The site considered here, on a DUF2171 domain-containing protein from Gemmata, poses a problem of mixed chemistry. Aliphatic side chains lie among exposed backbone groups, and the N-terminal segment carries charges of both signs. A binder has to fit the nonpolar surface while compensating any polar groups that it takes out of water.

The target sequence is: MKGTNNSDIREHMDVFGSCGNQLGTVDHVEGNEIKLTRSGAKANGQHHWIPLGWVESVDNAVRLNKDCGQAVKEWRSESVTTGGAR

The starting binder is a 126-residue nanobody (VHH): QVQLVESGGGSVQAGGSLRLSCAASGNTNLIKIVGWFRQAPGKEREGVAALIVRDDSTYYADSVKGRFTVSLDNAKNTVYLQMNSLKPEDTALYYCAATIVIIRDGVLLPKNYAYWGQGTQVTVSA

Folding the sequences together gives this model.
Amino acid sequence: MKGTNNSDIREHMDVFGSCGNQLGTVDHVEGNEIKLTRSGAKANGQHHWIPLGWVESVDNAVRLNKDCGQAVKEWRSESVTTGGAR
Amino acid sequence: QVQLVESGGGSVQAGGSLRLSCAASGNTNLIKIVGWFRQAPGKEREGVAALIVRDDSTYYADSVKGRFTVSLDNAKNTVYLQMNSLKPEDTALYYCAATIVIIRDGVLLPKNYAYWGQGTQVTVSA
């Protein structure tokens, strides 16, 4: 449990699914979720939230033990009716 | 992933002691806080104690202060809850839980924990 390795989840870290592809980029941690930025290729201009429980490892990136296709199906999406703010 | 397994539950007489263990496995370097929670029949799950892994800081519910001690054995990836001077009111299903982020408010609130064990029963007879 204790170590010198930095395993902190930080703003701007890449987030990878178990397929090895990037799902998005960390905006910040929000409760038991990671909020992803709107700028990712899979984001469709929206924020998304993924559970902390999907996290398998953290080094220079956040790596999930969640299938990439399932992640996109299951992640919580920002409401499209909240406006177009970035 | 992080897995947690509790052990050490059982039945004791009031005034007795028990030591619970929470063995962590998987990617345990992610763990920032380990908490102990309990749920008695008909009651909501409540926080009992927590340990901040980085600096060994500890937090306790008022109902257990001075009687319970949380500690870490880093070599075994195991967090302990030493329970002394047990009372019938301590009877509950005890859970360990972990989070991989720092909690600013509510270190003893169940909603702030991402990983949970299955629970171990503690029964204290009058």

Numbering is sequential along each chain and follows no antibody scheme. All structures and outcomes are computed rather than measured, so each statement about binding is a prediction drawn from a modeled interface.

In the starting model, the binder's CDR3 covers target V29, N32, L52, G53 and V55, and its CDR1 reaches target M1, S7, D8, E56 and V58. CDR2 and nearby framework residues gather around target M1 and K2. Each trial mutates the parent, meaning the best design so far, and is compared with it.

## Trial 1: Y115→F

Once Y115→F is in the sequence, predicted affinity is higher. In CDR3, the tyrosine rests against target G53 and hydrogen-bonds to the backbone of target L52 and V55. Phenylalanine keeps the G53 contact without those bonds, while binder I100 gains contact with target I9 and binder Q1 bonds to target N65. The hydroxyl may cost more in desolvation or fit than its bonds repay. The mutation is carried forward.

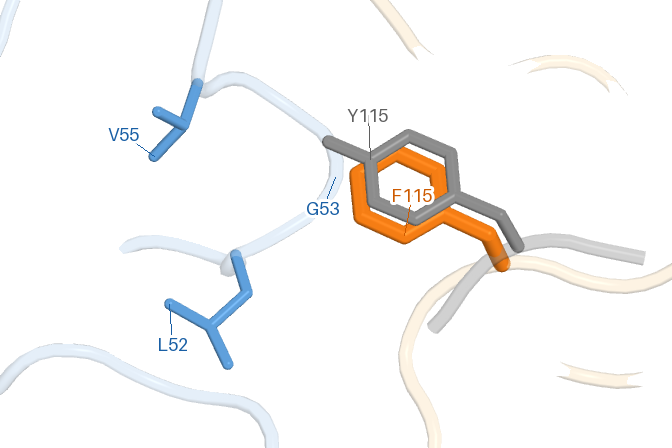
Y115→F beside target L52, G53 and V55, with the old side chain in gray, the new one in orange and target residues in blue. Here and below, any dashes link polar atoms that lie close in one sampled model; a bond that most other predictions lack is treated as absent in the text.

## Trial 2: V34→A

Under V34→A, the modeled affinity hardly moves. This CDR1 valine only grazes target M1, and alanine makes no consistent contact, so the trimmed methyl groups seem to contribute little. The parent is retained.

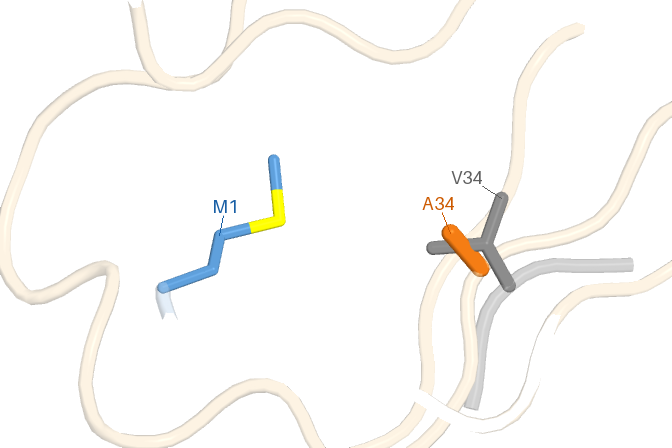
V34→A shown with target M1.

## Trial 3: T28→V

Put simply, T28→V is predicted to leave the binder sticking about as tightly as before. Either residue at this CDR1 position merely brushes target M1, which may explain the indifference to exchanging a hydroxyl for a methyl. The bond from binder Q1 to target N65 disappears without evident cost. The parent keeps T28.

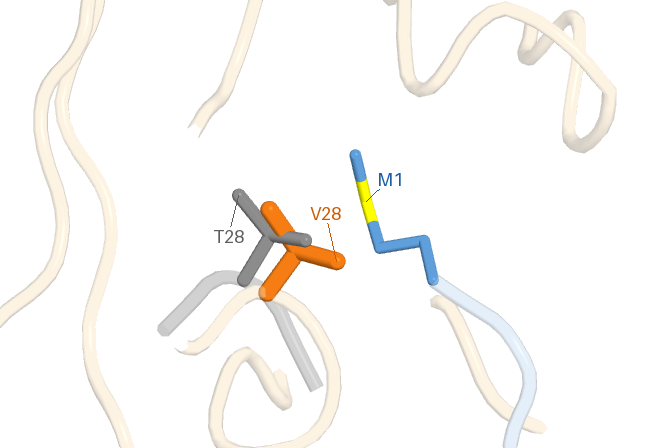
T28→V shown with target M1.

## Trial 4: D56→Y

If D56→Y is introduced, the computed verdict for binding is impairment. The CDR2 aspartate forms a salt bridge with target K2, whereas neutral tyrosine finds no lasting partner. Binder L72 also loses K2, and binder Q1 loses its bonds to target E56 and N65. New contacts elsewhere with target K2, T4 and N5 apparently fail to compensate, and D56 stays.

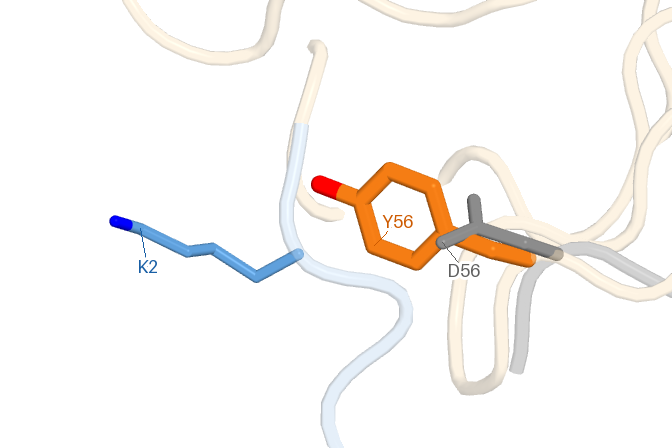
D56→Y shown with target K2.

## Trial 5: N112→Y

Once N112→Y is in place, affinity is expected to be higher. The CDR3 asparagine only skims target G31 and N32, while tyrosine lies against G31. Glycine leaves its backbone accessible to a flat ring, which plausibly accounts for the gain. This variant, carrying Y115→F/N112→Y, becomes the parent.

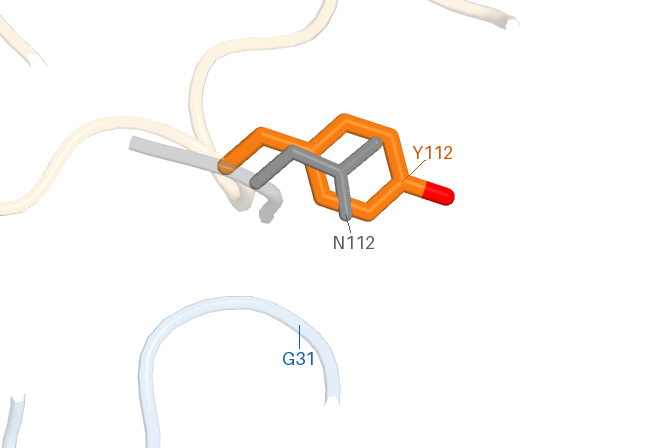
N112→Y shown with target G31.

## Trial 6: Y113→H

Under Y113→H, predicted affinity moves downward. In these models either ring has only marginal contact with target N32, but the backbone of nearby CDR3 residue K111 loses its hydrogen bond to N32. Tyrosine may help shape the loop, although its own contacts do not explain the result. The mutation is dropped.

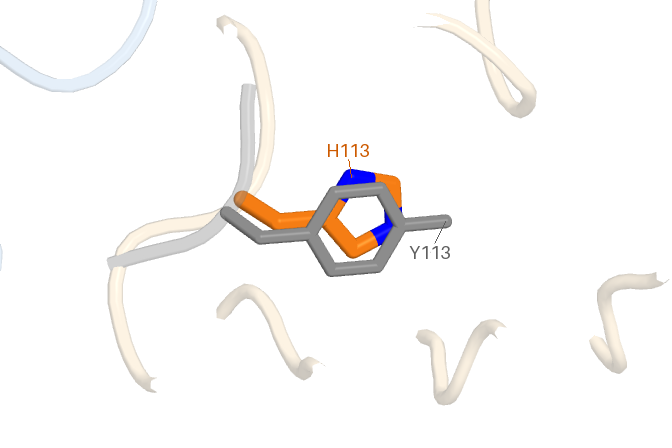
Y113→H, with no target residue near enough to be drawn.

## Trial 7: F115→Y

Put simply, the reversion F115→Y makes the binder stick far less tightly in the prediction. The hydroxyl again bonds to the backbone of target L52 and V55, the ring still meets G53, and binder Q1 loses its bond to target N65. The result agrees with trial 1, now with Y112 present. Added hydrogen bonds need not be a net gain, since both partners give up bonds to water. F115 stays.

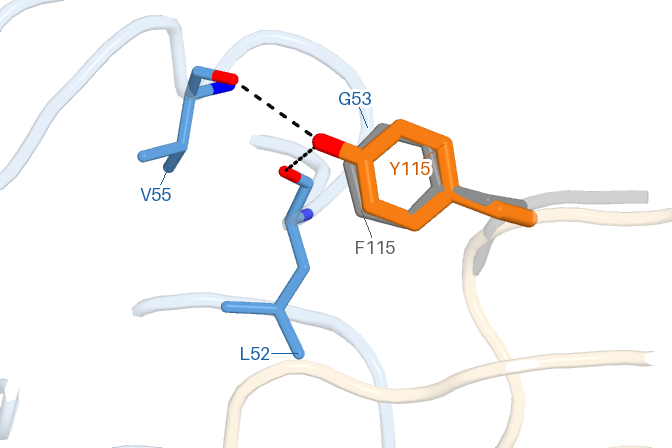
F115→Y shown with target L52, G53 and V55.

## Trial 8: D56→N

If D56→N is introduced, modeled binding is impaired. Asparagine has nearly the shape of aspartate but no charge, and the salt bridge with target K2 is lost. Framework residues L72 and N74 also let go of K2, while binder K32 gains contacts with target G3 and T4. Together with trial 4, this suggests that the negative charge holds K2 against the binder. The parent is unchanged.

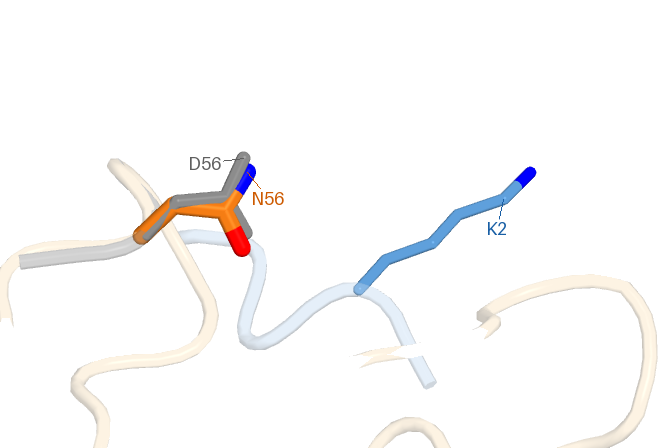
D56→N shown with target K2.

## Trial 9: R54→E

Once R54→E is in the sequence, predicted affinity is essentially unchanged. Reversing this CDR2 charge could in principle attract target K2, but glutamate, like arginine, stays at the fringe of that lysine and forms no salt bridge. Proximity alone appears insufficient, and R54 is retained.

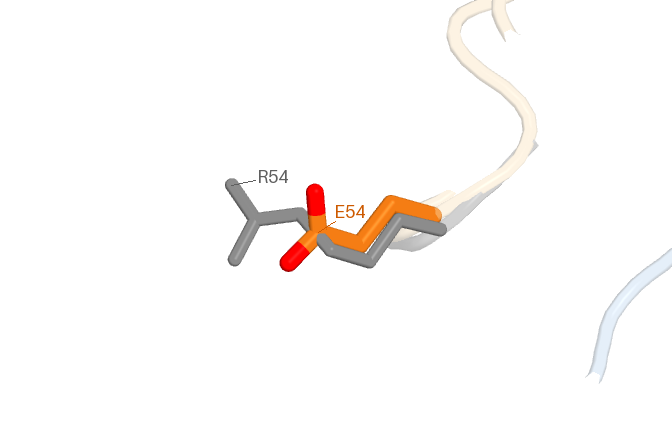
R54→E, with no target residue within drawing range.

## Trial 10: I100→V

Under I100→V, computed affinity falls. The CDR3 isoleucine spans target I9, L52 and V55, whereas valine, one carbon smaller, reaches only L52. Binder L30 picks up contact with V55, but binder K111 loses its backbone bond to target N32. The hydrophobic patch is probably left underfilled, and I100 stays.

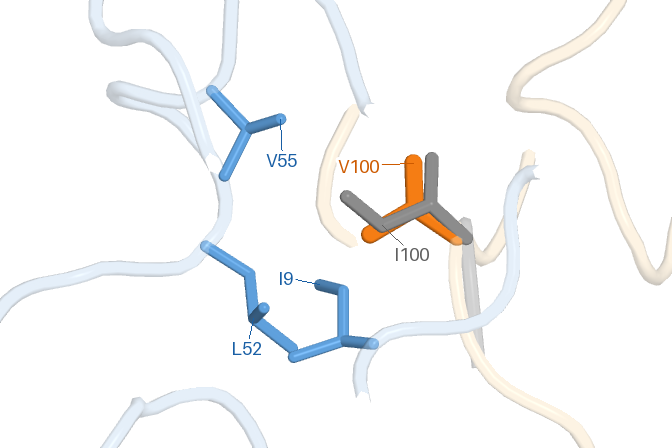
I100→V shown with target I9, L52 and V55.

## Trial 11: V101→L

Put simply, V101→L is predicted to make the binder stick far less tightly. The CDR3 valine nestles against target V29 and L52. With leucine, the complex cannot be modeled reliably, so no new contacts can be described. A longer side chain may not fit here, but this remains an inference. The mutation is discarded.

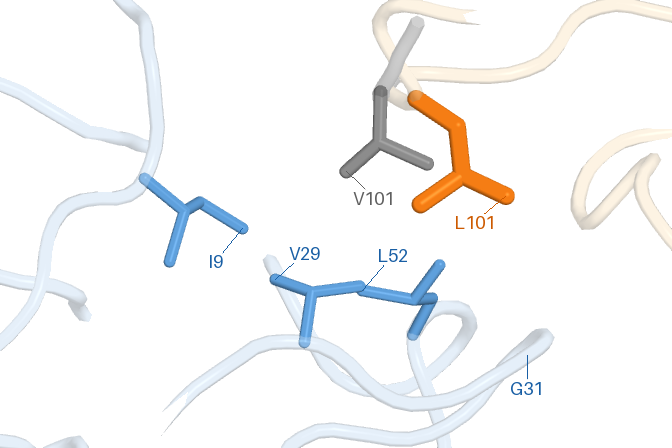
V101→L shown with target I9, V29, G31 and L52.

## Trial 12: L30→V

If L30→V is introduced, the prediction is weaker binding. The CDR1 leucine lies against target strand residues S57 and V58, while valine makes only glancing contact with these and with target S7. The shorter side chain seems to lack the necessary reach, and L30 is kept.

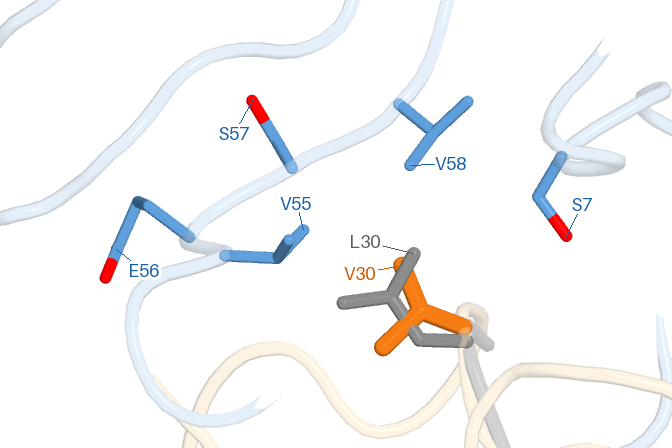
L30→V shown with target S7, V55, E56, S57 and V58.

## Trial 13: V101→M

Once V101→M is in the sequence, modeled affinity is much lower. Methionine still contacts target V29 and L52, but binder K111 loses its backbone bond to target N32, while binder Q1 gains one with target V55. These changes hardly explain so large a drop. As with leucine, a side chain longer than valine may disturb the seating of CDR3. V101 remains.

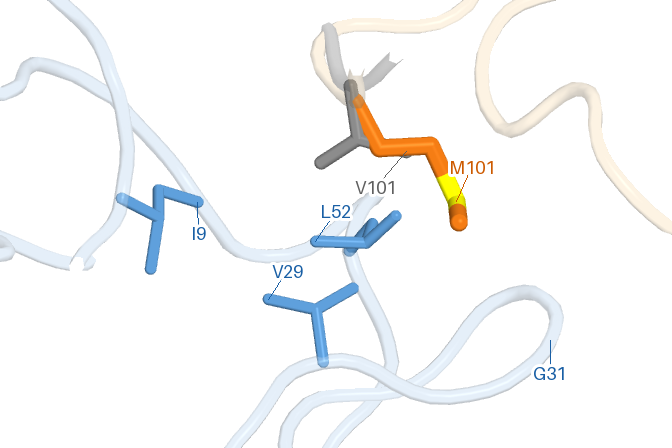
V101→M shown with target I9, V29, G31 and L52.

## Trial 14: L30→F

Under L30→F, predicted affinity moves sharply downward. The ring covers more of the target than leucine does, from V55 through V58, and other CDR1 residues gain contacts with target G3, T4 and D8. However, binder N29 loses its bond to target S7, binder D56 its salt bridge with target K2, and binder L72 its contact with target M1. The added bulk appears to displace the surrounding interface. The parent stands.

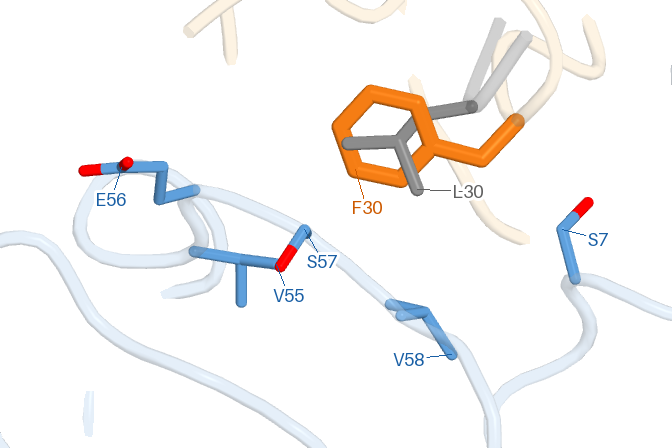
L30→F shown with target S7, V55, E56, S57 and V58.

## Trial 15: K32→N

Put simply, K32→N greatly loosens the binder's predicted hold on the target. The CDR1 lysine hydrogen-bonds to target S7 and pairs with the charge of D8, whereas the shorter, neutral asparagine only brushes target G3, T4 and S7. Binder N29 loses target S7, and binder L30 loses target V58. New hydrogen bonds elsewhere, to target G3, N5 and E56, seem a poor exchange, and K32 stays.

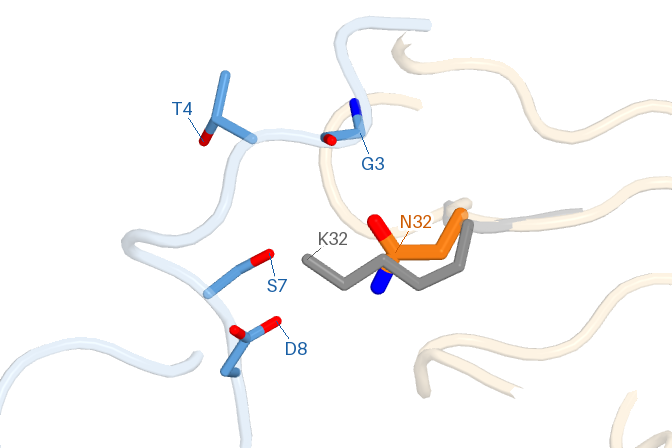
K32→N shown with target G3, T4, S7 and D8.

## Trial 16: I33→T

If I33→T is introduced, the computed verdict for binding is improvement. Neither residue at this CDR1 position engages the target consistently, so direct contacts offer no explanation. The backbone of binder Y113 gains a hydrogen bond to target N32, which suggests an indirect effect on loop placement. The mutation is carried forward.

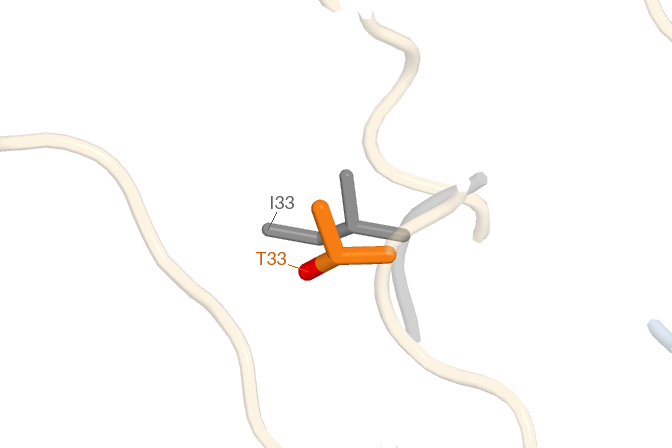
I33→T, with no target residue close enough to appear.

## The resulting design

The best design carries I33→T/N112→Y/Y115→F. It is predicted to bind far better than the starting nanobody, and its interface is modeled with confidence.

Its sequence is: QVQLVESGGGSVQAGGSLRLSCAASGNTNLIKTVGWFRQAPGKEREGVAALIVRDDSTYYADSVKGRFTVSLDNAKNTVYLQMNSLKPEDTALYYCAATIVIIRDGVLLPKYYAFWGQGTQVTVSA

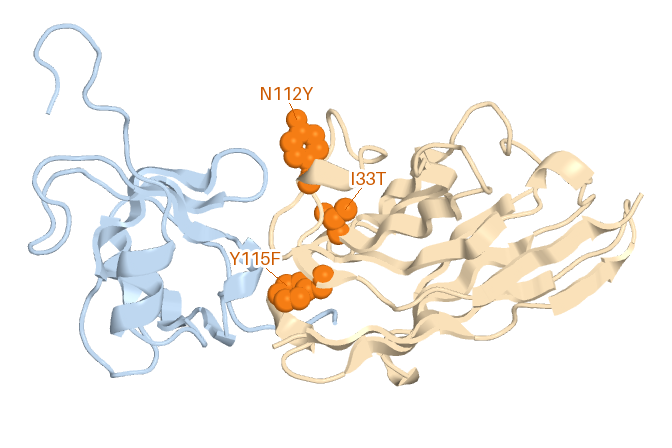
The whole final complex, with the target in pale blue, the binder in pale orange and the side chains of I33→T/N112→Y/Y115→F as orange spheres.

## What the target favors

The predictions favor closely sized aliphatic side chains on the nonpolar surface. Binder I100 suits target I9, L52 and V55, binder V101 suits target V29 and L52, and binder L30 suits target S57 and V58. Aromatic rings do well against the target's glycines, with binder Y112 on G31 and binder F115 on G53.

At the target's N-terminal segment, the models favor an acidic residue at binder position 56 to pair with target K2. They also favor lysine at binder position 32, which bonds to target S7, although its earlier salt bridge with D8 is absent from the final model. Binder T33 and Y113 appear to help indirectly, while the mutations tried at 28, 34 and 54 make little difference.

The predictions argue against shortening binder residues 30 or 100, enlarging 30 or 101, neutralizing 32 or 56, placing histidine at 113, and restoring the hydroxyl at 115, even where such a change adds contacts of its own.